# Fitting a nanobody to a MerR family protein

The surface this nanobody covers has two parts: a lysine-rich loop with exposed backbone and a phenylalanine, and a neighbouring helical stretch where acidic side chains surround a leucine. Both belong to the target, a MerR family regulatory protein from Candidatus Kryptonia.

Target sequence, possibly a single domain: MIYYIKDLALRLGVSRVTIINWEKRGFLKKPKRDKNNRRIYTDDDIREILSLVRETDYFKNLKKYRRNKKSNQTG

Starting nanobody: QVQLQESGGGLVQAGGSLRLSCVASGRTDGLDYMVWFRQAPGKERKFVAAINRGIIMYAESVKGRFTISRDNAKNTVHLQMNSLKPEDTAVYYCHSYDDYDYEKYWGKGTQVTVSS

A model of the two together, with the target as the first chain:
């Protein structure tokens, strides 16, 4: 089964931009692209990335920091 | 083509240490992403540690106990495992991703058994 970045974003609960930034920073591997230059993910890719994100507090801390920053702006 | 070969597994008492090695051979110049996963019986493979162009990440369950390192001259990645616990018992797999052809490579795995 072939998935796109929208599918990964949905499963992770983050934006596509967040995934792209993780890739650019080297936290995620660069995925294969189709003929239209869209990122594609296999079932194995999805499982590997989910495990990495779920097991690593770095990604959880990034989400927590972003929530706190948004909350502070209202205060 | 890339081949990955793990070594260093074995039986160890809780609190002990093991050092795993993963040697990459073949066309290795695109292998910036080197990862350790582990799989306990009846469970899915879980992320343990990664090194990608100098960025190092650990699963929280191993942080402070395990250290990943790379020897680029030997195309080798190490996983130093200290303060081992029975829950660390698993088959440990070396995994890499080739930036040239987007192929994924897995080693055959090495068994780590931690007895209480």
């Amino acid at each position: 089964m072939i998935y796109y970045i929208k599918d990964l974003a949905l499963r992770l609960g983050v934006s596509r931009v967040t995934i792209i930034n993780w890739e650019k920073r080297g936290f995620l591997k660069k995925p294969k692209r189709d003929k239209n230059n869209r990122r594609i993910y296999t079932d194995d890719d999805i499982r590997e990335i989910l495990s990495l994100v779920r097991e690593t507090d770095y990604f959880k801390n990034l989400k927590k920091y972003r929530r706190n920053k948004k909350s502070n702006q209202t205060g | 083509q890339v081949q990955l070969q793990e070594s260093g597994g074995g039986l160890v008492q809780a609190g002990g240490s093991l050092r795993l090695s993963c040697v990459a051979s073949g066309r290795t110049d695109g292998l910036d992403y080197m990862v350790w996963f582990r799989q306990a019986p009846g469970k899915e493979r879980k992320f343990v540690a990664a090194i990608n162009r100098g960025i190092i990440m650990y699963a929280e369950s191993v942080k402070g106990r395990f250290t990943i390192s790379r020897d680029n001259a030997k195309n080798t990645v190490h996983l130093q495992m200290n303060s081992l616990k029975p829950e660390d018992t698993a088959v440990y797999y070396c995994h890499s991703y080739d930036d040239y052809d987007y192929e994924k490579y897995w080693g055959k795995g090495t068994q780590v058994t931690v007895s209480s």

Every structure and every effect on binding described here is predicted by computation, not measured. Residues are numbered sequentially along each chain, without an antibody numbering scheme. Each design is made from, and compared with, the current lead, which at first is the starting nanobody.

## N52E, A59H and Y102W

In the binder, Asn52 hydrogen-bonds to the backbone of target Gly26, Ala59 rests against target Glu55, and Tyr102 lies on target Pro31 and Lys32. What happens when all three grow?

Predicted affinity decreases, and no reliable binding pose emerges. Glutamate cannot donate a hydrogen bond as asparagine does, which may contribute.

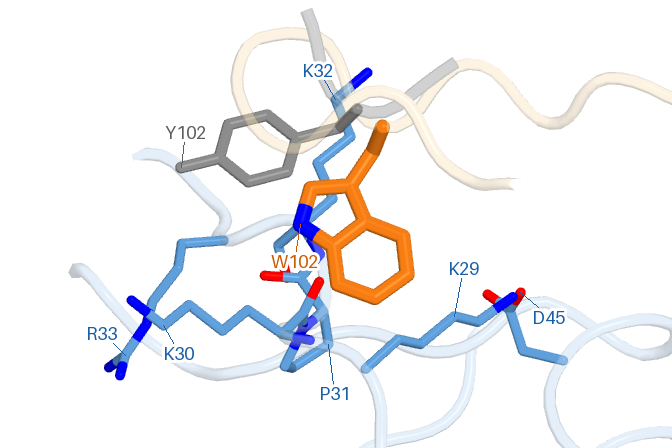
Y102W is laid onto the earlier pose near target Pro31 and Lys32, with the old side chain gray, the new one orange and target residues blue. Dashes in these pictures mark polar contacts in a single prediction; the text follows the consensus of the predictions, so the two can differ.

## Y33S and Y58Q

Can the binder spare Tyr33, which leans on target Lys29, and Tyr58, which only grazes target Glu55 and Thr56?

The modelled interface deteriorates, leaving the binder's placement uncertain. Serine is probably too small to replace a ring lying along a lysine.

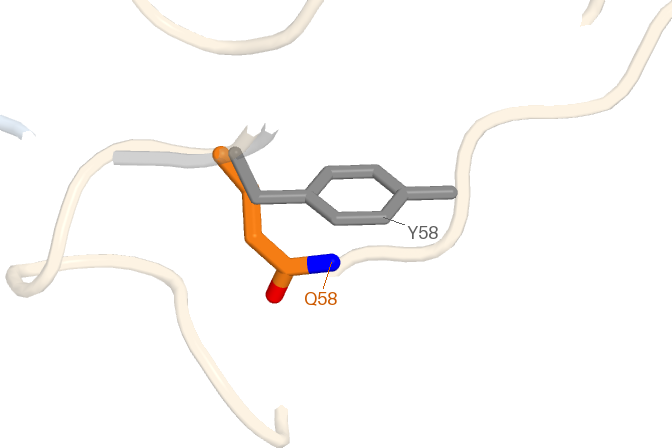
Y58Q is shown with no target residue near enough to draw.

## N52L and A59N

Suppose leucine replaces binder Asn52, the partner of target Gly26, while asparagine replaces binder Ala59 beside target Glu55. Does moving the amide matter?

Predicted affinity decreases, with no trustworthy pose to inspect. Leucine is about the size of asparagine but its side chain cannot hydrogen-bond, a plausible cost.

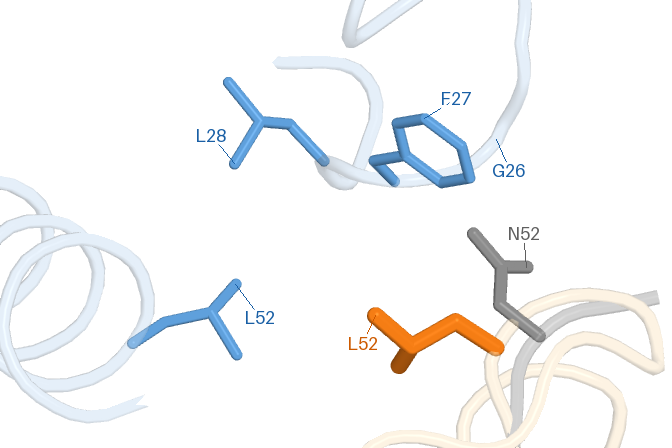
N52L appears with target Gly26, Phe27, Leu28 and Leu52.

## M57Y and K104S

Binder Met57 nestles against target Phe27, Leu52 and Phe59. Binder Lys104 forms a salt bridge with target Asp45 and a hydrogen bond with target Thr42, but sits near the like-charged target Lys29. How do a ring and a serine compare?

The modelled interface deteriorates, and the pose is unresolved. Losing the salt bridge may outweigh any relief from repulsion, and rigid tyrosine may fit less easily than flexible methionine.

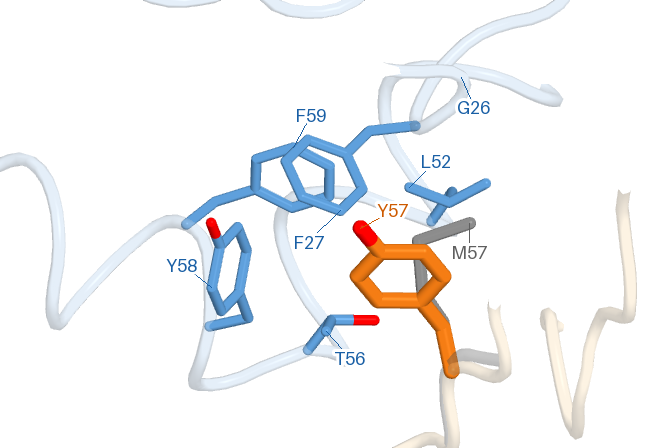
M57Y is laid onto the earlier pose among target Phe27, Leu52 and Phe59.

## Y58F and A59T

What if binder Tyr58 loses its hydroxyl and Ala59 gains a branch, both beside target Glu55?

Even these modest mutations decrease predicted affinity and leave no convincing pose. Room at binder position 59 may be limited, though its effect is not isolated.

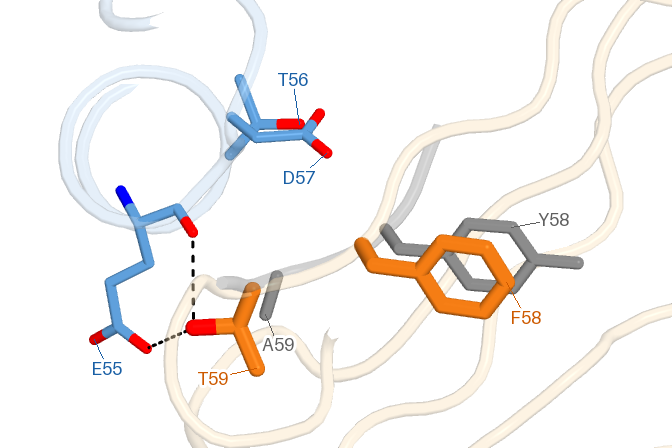
A59T and Y58F are shown with target Glu55, Thr56 and Asp57.

## I55Q, Y58N and K104Y

Binder Ile55 touches target Phe27, binder Tyr58 skims the surface, and binder Lys104 pairs with target Asp45. Can amides and a tyrosine stand in?

The modelled interface deteriorates, and the new contacts cannot be assigned. Giving up both a hydrophobic contact and a charge pair is a likely cause.

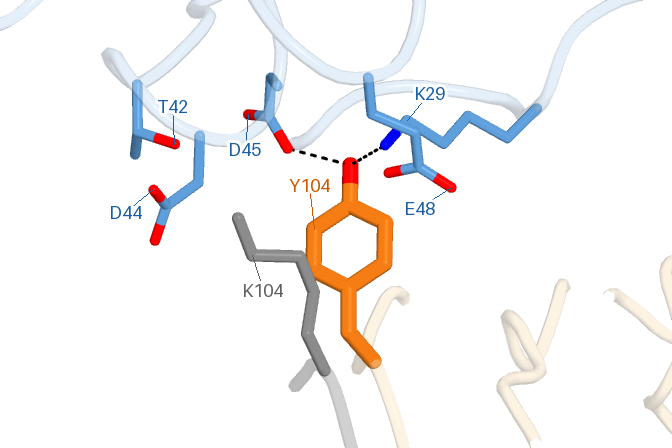
K104Y appears with target Lys29, Thr42, Asp45 and Glu48.

## A59S and K104E

Binder Lys104 lies between positive Lys29 and negative Asp45 on the target. What follows if its charge is reversed, while binder Ala59, against target Glu55, gains a hydroxyl?

A decrease in predicted affinity follows, without a dependable pose. Target Asp44 and Glu48 are also nearby, so glutamate probably meets more repulsion than attraction.

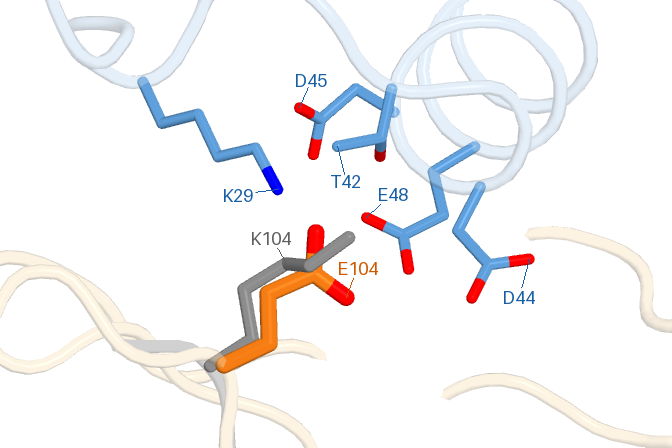
K104E is laid onto the earlier pose near target Lys29, Asp44, Asp45 and Glu48.

## Y33D and I55S

Would target Lys29 prefer an aspartate to binder Tyr33, with serine replacing binder Ile55 on target Phe27?

The modelled interface deteriorates, and no clear arrangement is found. Both mutations remove nonpolar surface, which a possible charge pair apparently cannot make up for.

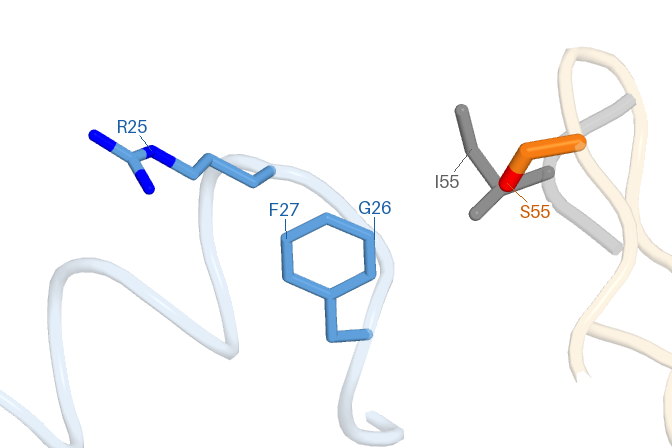
I55S is laid onto the earlier pose beside target Arg25, Gly26 and Phe27.

## Y33F and Y102N

What if binder Tyr33, on target Lys29, keeps its ring, while binder Tyr102, on target Pro31 and Lys32, loses its own?

Predicted affinity is about unchanged, so the starting nanobody remains the current lead. Binder Phe33 reaches target Phe27 and Leu28 as well as Lys29, and binder Lys104 gains contact with target Glu48. Binder Asn102 touches only target Lys32, so gains and losses may cancel.

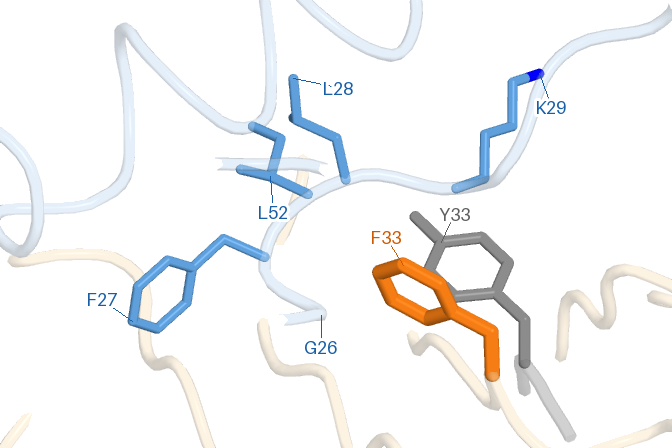
Y33F is shown with target Phe27, Leu28 and Lys29.

## M57Y, Y102G and K104S

Binder Met57, on the hydrophobic patch around target Phe27, and Lys104, paired with target Asp45, are replaced again. Does it matter that binder Tyr102, over target Pro31 and Lys32, also becomes glycine?

Against the current lead, predicted affinity decreases, and the pose stays doubtful. Glycine presumably offers nothing to replace the contacts removed.

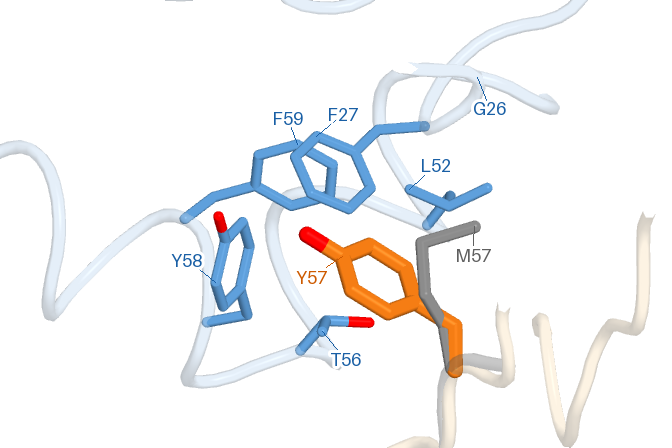
M57Y is overlaid on the earlier pose near target Phe27, Leu52 and Phe59.

## M34Q and Y102F

Binder Met34 has no lasting contact with the target, while binder Tyr102 covers target Pro31 and Lys32. What do glutamine and phenylalanine bring?

The modelled interface improves, and this design becomes the current lead. Binder Phe102 keeps the same partners, suggesting the hydroxyl is dispensable, and binder Gln34 still makes no steady contact. The contacts do not explain the gain.

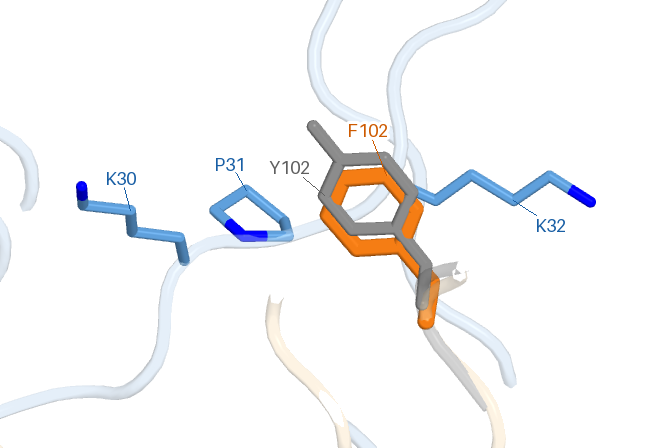
Y102F appears beside target Lys30, Pro31 and Lys32.

## I55N and K104S

In the current lead, Ile55 rests on target Gly26 and Phe27, and Lys104 still engages target Thr42 and Asp45. Can neutral polar residues do their work?

Predicted affinity decreases. Binder Asn55 hydrogen-bonds to the backbone of target Arg25 and stays on Gly26 but leaves Phe27, while binder Ser104 loses steady contact altogether. The new bond seems too little compensation.

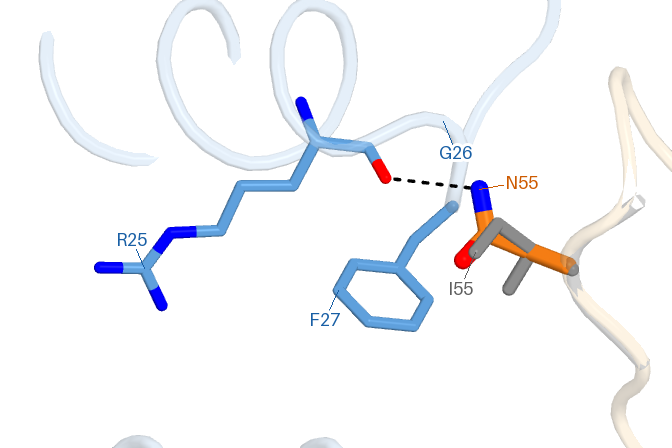
I55N is shown with target Arg25, Gly26 and Phe27.

## Y33H and N52D

Here binder Tyr33 touches target Lys29 and hydrogen-bonds to target Glu48, while binder Asn52 bonds to the target backbone at Gly26 and Leu28. Are similarly shaped replacements enough?

The modelled interface deteriorates sharply, and no credible pose remains. Aspartate lacks a side-chain hydrogen-bond donor, and histidine is a smaller, more polar ring; either could be responsible.

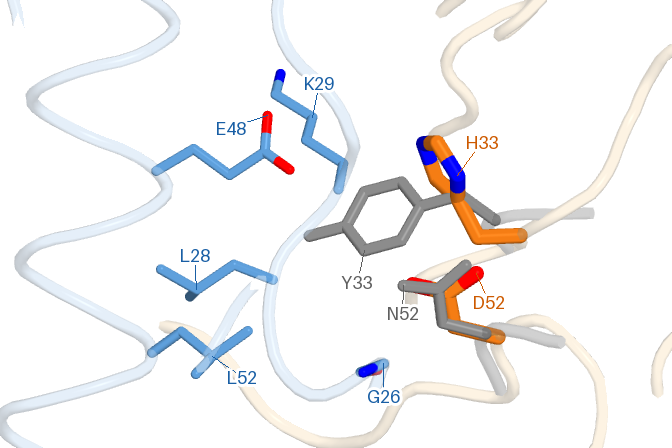
N52D and Y33H are laid onto the earlier pose near target Gly26, Leu28, Lys29 and Glu48.

## N52H, D99Q and Y100D

Binder Asn52 holds the target loop's backbone. In the binder's CDR3, Asp99 just brushes target Lys30, and Tyr100 has no consistent partner. What comes of changing all three?

Predicted affinity increases, and all three mutations enter the current lead. Binder His52 sits against target Gly26 and bonds to its backbone, and binder Gln99 does likewise at target Lys30, although binder His95 loses its hydrogen bond to target Glu48. A better grip on the loop's backbone is a reasonable explanation, but no single mutation can be credited.

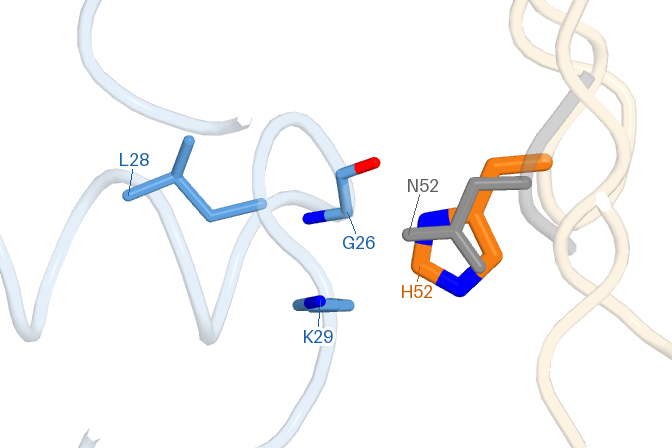
N52H appears with target Gly26, Leu28 and Lys29.

## Y33F and D101R

Binder Tyr33 lies on target Lys29, and binder Asp101 makes no stable target contact. How does removing the hydroxyl fare alongside a charge reversal?

The modelled interface improves, and both mutations are carried forward. Binder Phe33 again spreads across target Phe27, Leu28 and Lys29, and binder Trp106 regains contact with target Glu48. Broader packing may help, though an indirect effect of binder Arg101, which has no steady partner, remains possible.

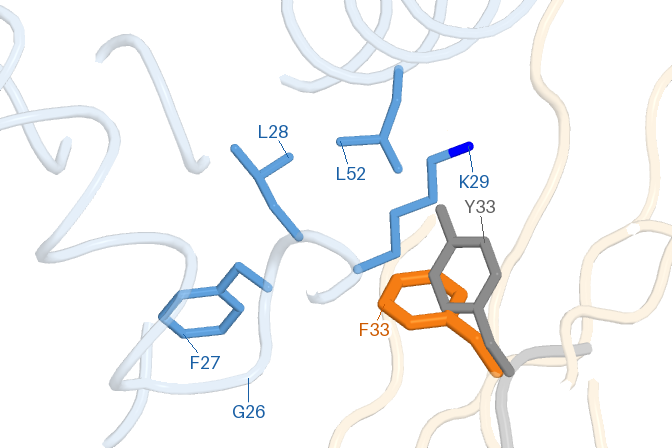
Y33F is shown among target Phe27, Leu28, Lys29 and Leu52.

## I55V and F102A

Can the binder manage with smaller nonpolar residues in place of Ile55, on target Gly26 and Phe27, and Phe102, on target Pro31 and Lys32?

Predicted affinity decreases steeply, and the current lead stands. Binder Val55 loses target Gly26 and binder Ala102 loses target Pro31, although binder Tyr97 gains packing against target Lys30. Side-chain reach appears to matter at one or both sites.

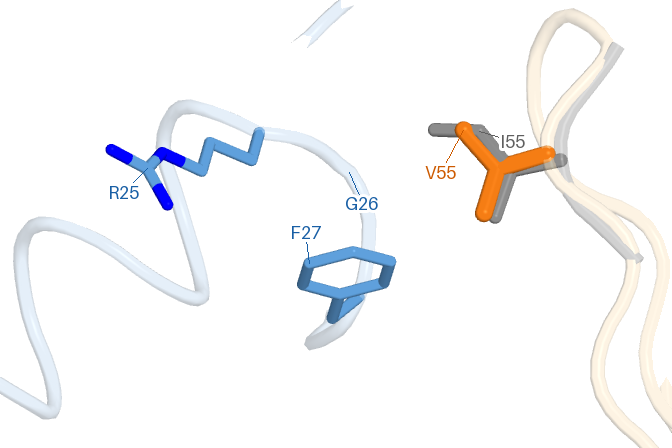
I55V appears beside target Arg25, Gly26 and Phe27.

## What does this target want from a binder?

The best design carries Y33F, M34Q, N52H, D99Q, Y100D, D101R and Y102F. Its predicted affinity is far above that of the start, and its interface is modelled with moderate confidence.

Final sequence: QVQLQESGGGLVQAGGSLRLSCVASGRTDGLDFQVWFRQAPGKERKFVAAIHRGIIMYAESVKGRFTISRDNAKNTVHLQMNSLKPEDTAVYYCHSYDQDRFEKYWGKGTQVTVSS

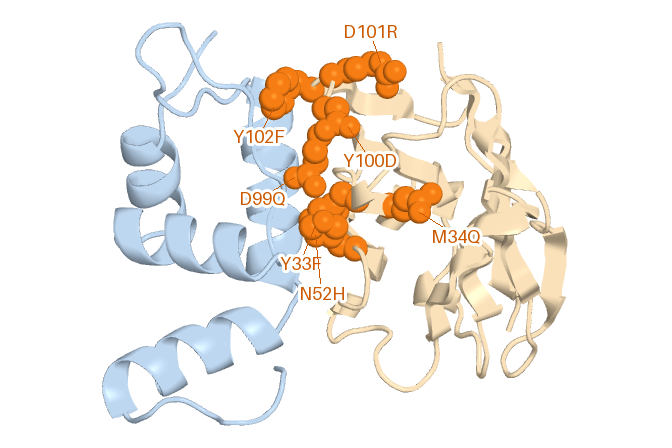
The final complex shows the target in pale blue, the binder in pale orange and the side chains that differ from the start as orange spheres.

Along the target's loop, the predictions favor nonpolar packing combined with hydrogen bonds to the backbone. Binder Phe33 covers target Phe27 to Lys29, binder Phe102 covers target Pro31 and Lys32, and binder Ile55 and Met57 meet the hydrophobic patch around target Phe27. Side chains able to donate hydrogen bonds suit the exposed backbone: binder His52 at target Gly26, and binder Tyr97 and Gln99 at target Lys30.

Along the helical stretch, they favor a positive binder Lys104, which ends up bridging target Asp45 and Glu48, and a small binder Ala59 against target Glu55. The binder's framework adds contacts that no mutation tests: Phe37 and Trp106 on target Glu48, Phe47 on target Ser51 and Leu52, and Glu60 bonded backbone to backbone with target Glu55.

Because mutations always come in groups, the cautions for individual binder positions are inferences. The predictions disfavor small or more polar replacements at 33, acids or leucine at 52, shorter or polar residues at 55, tyrosine at 57, anything larger than alanine at 59, tiny residues or tryptophan at 102, and the loss of Tyr58 or Lys104.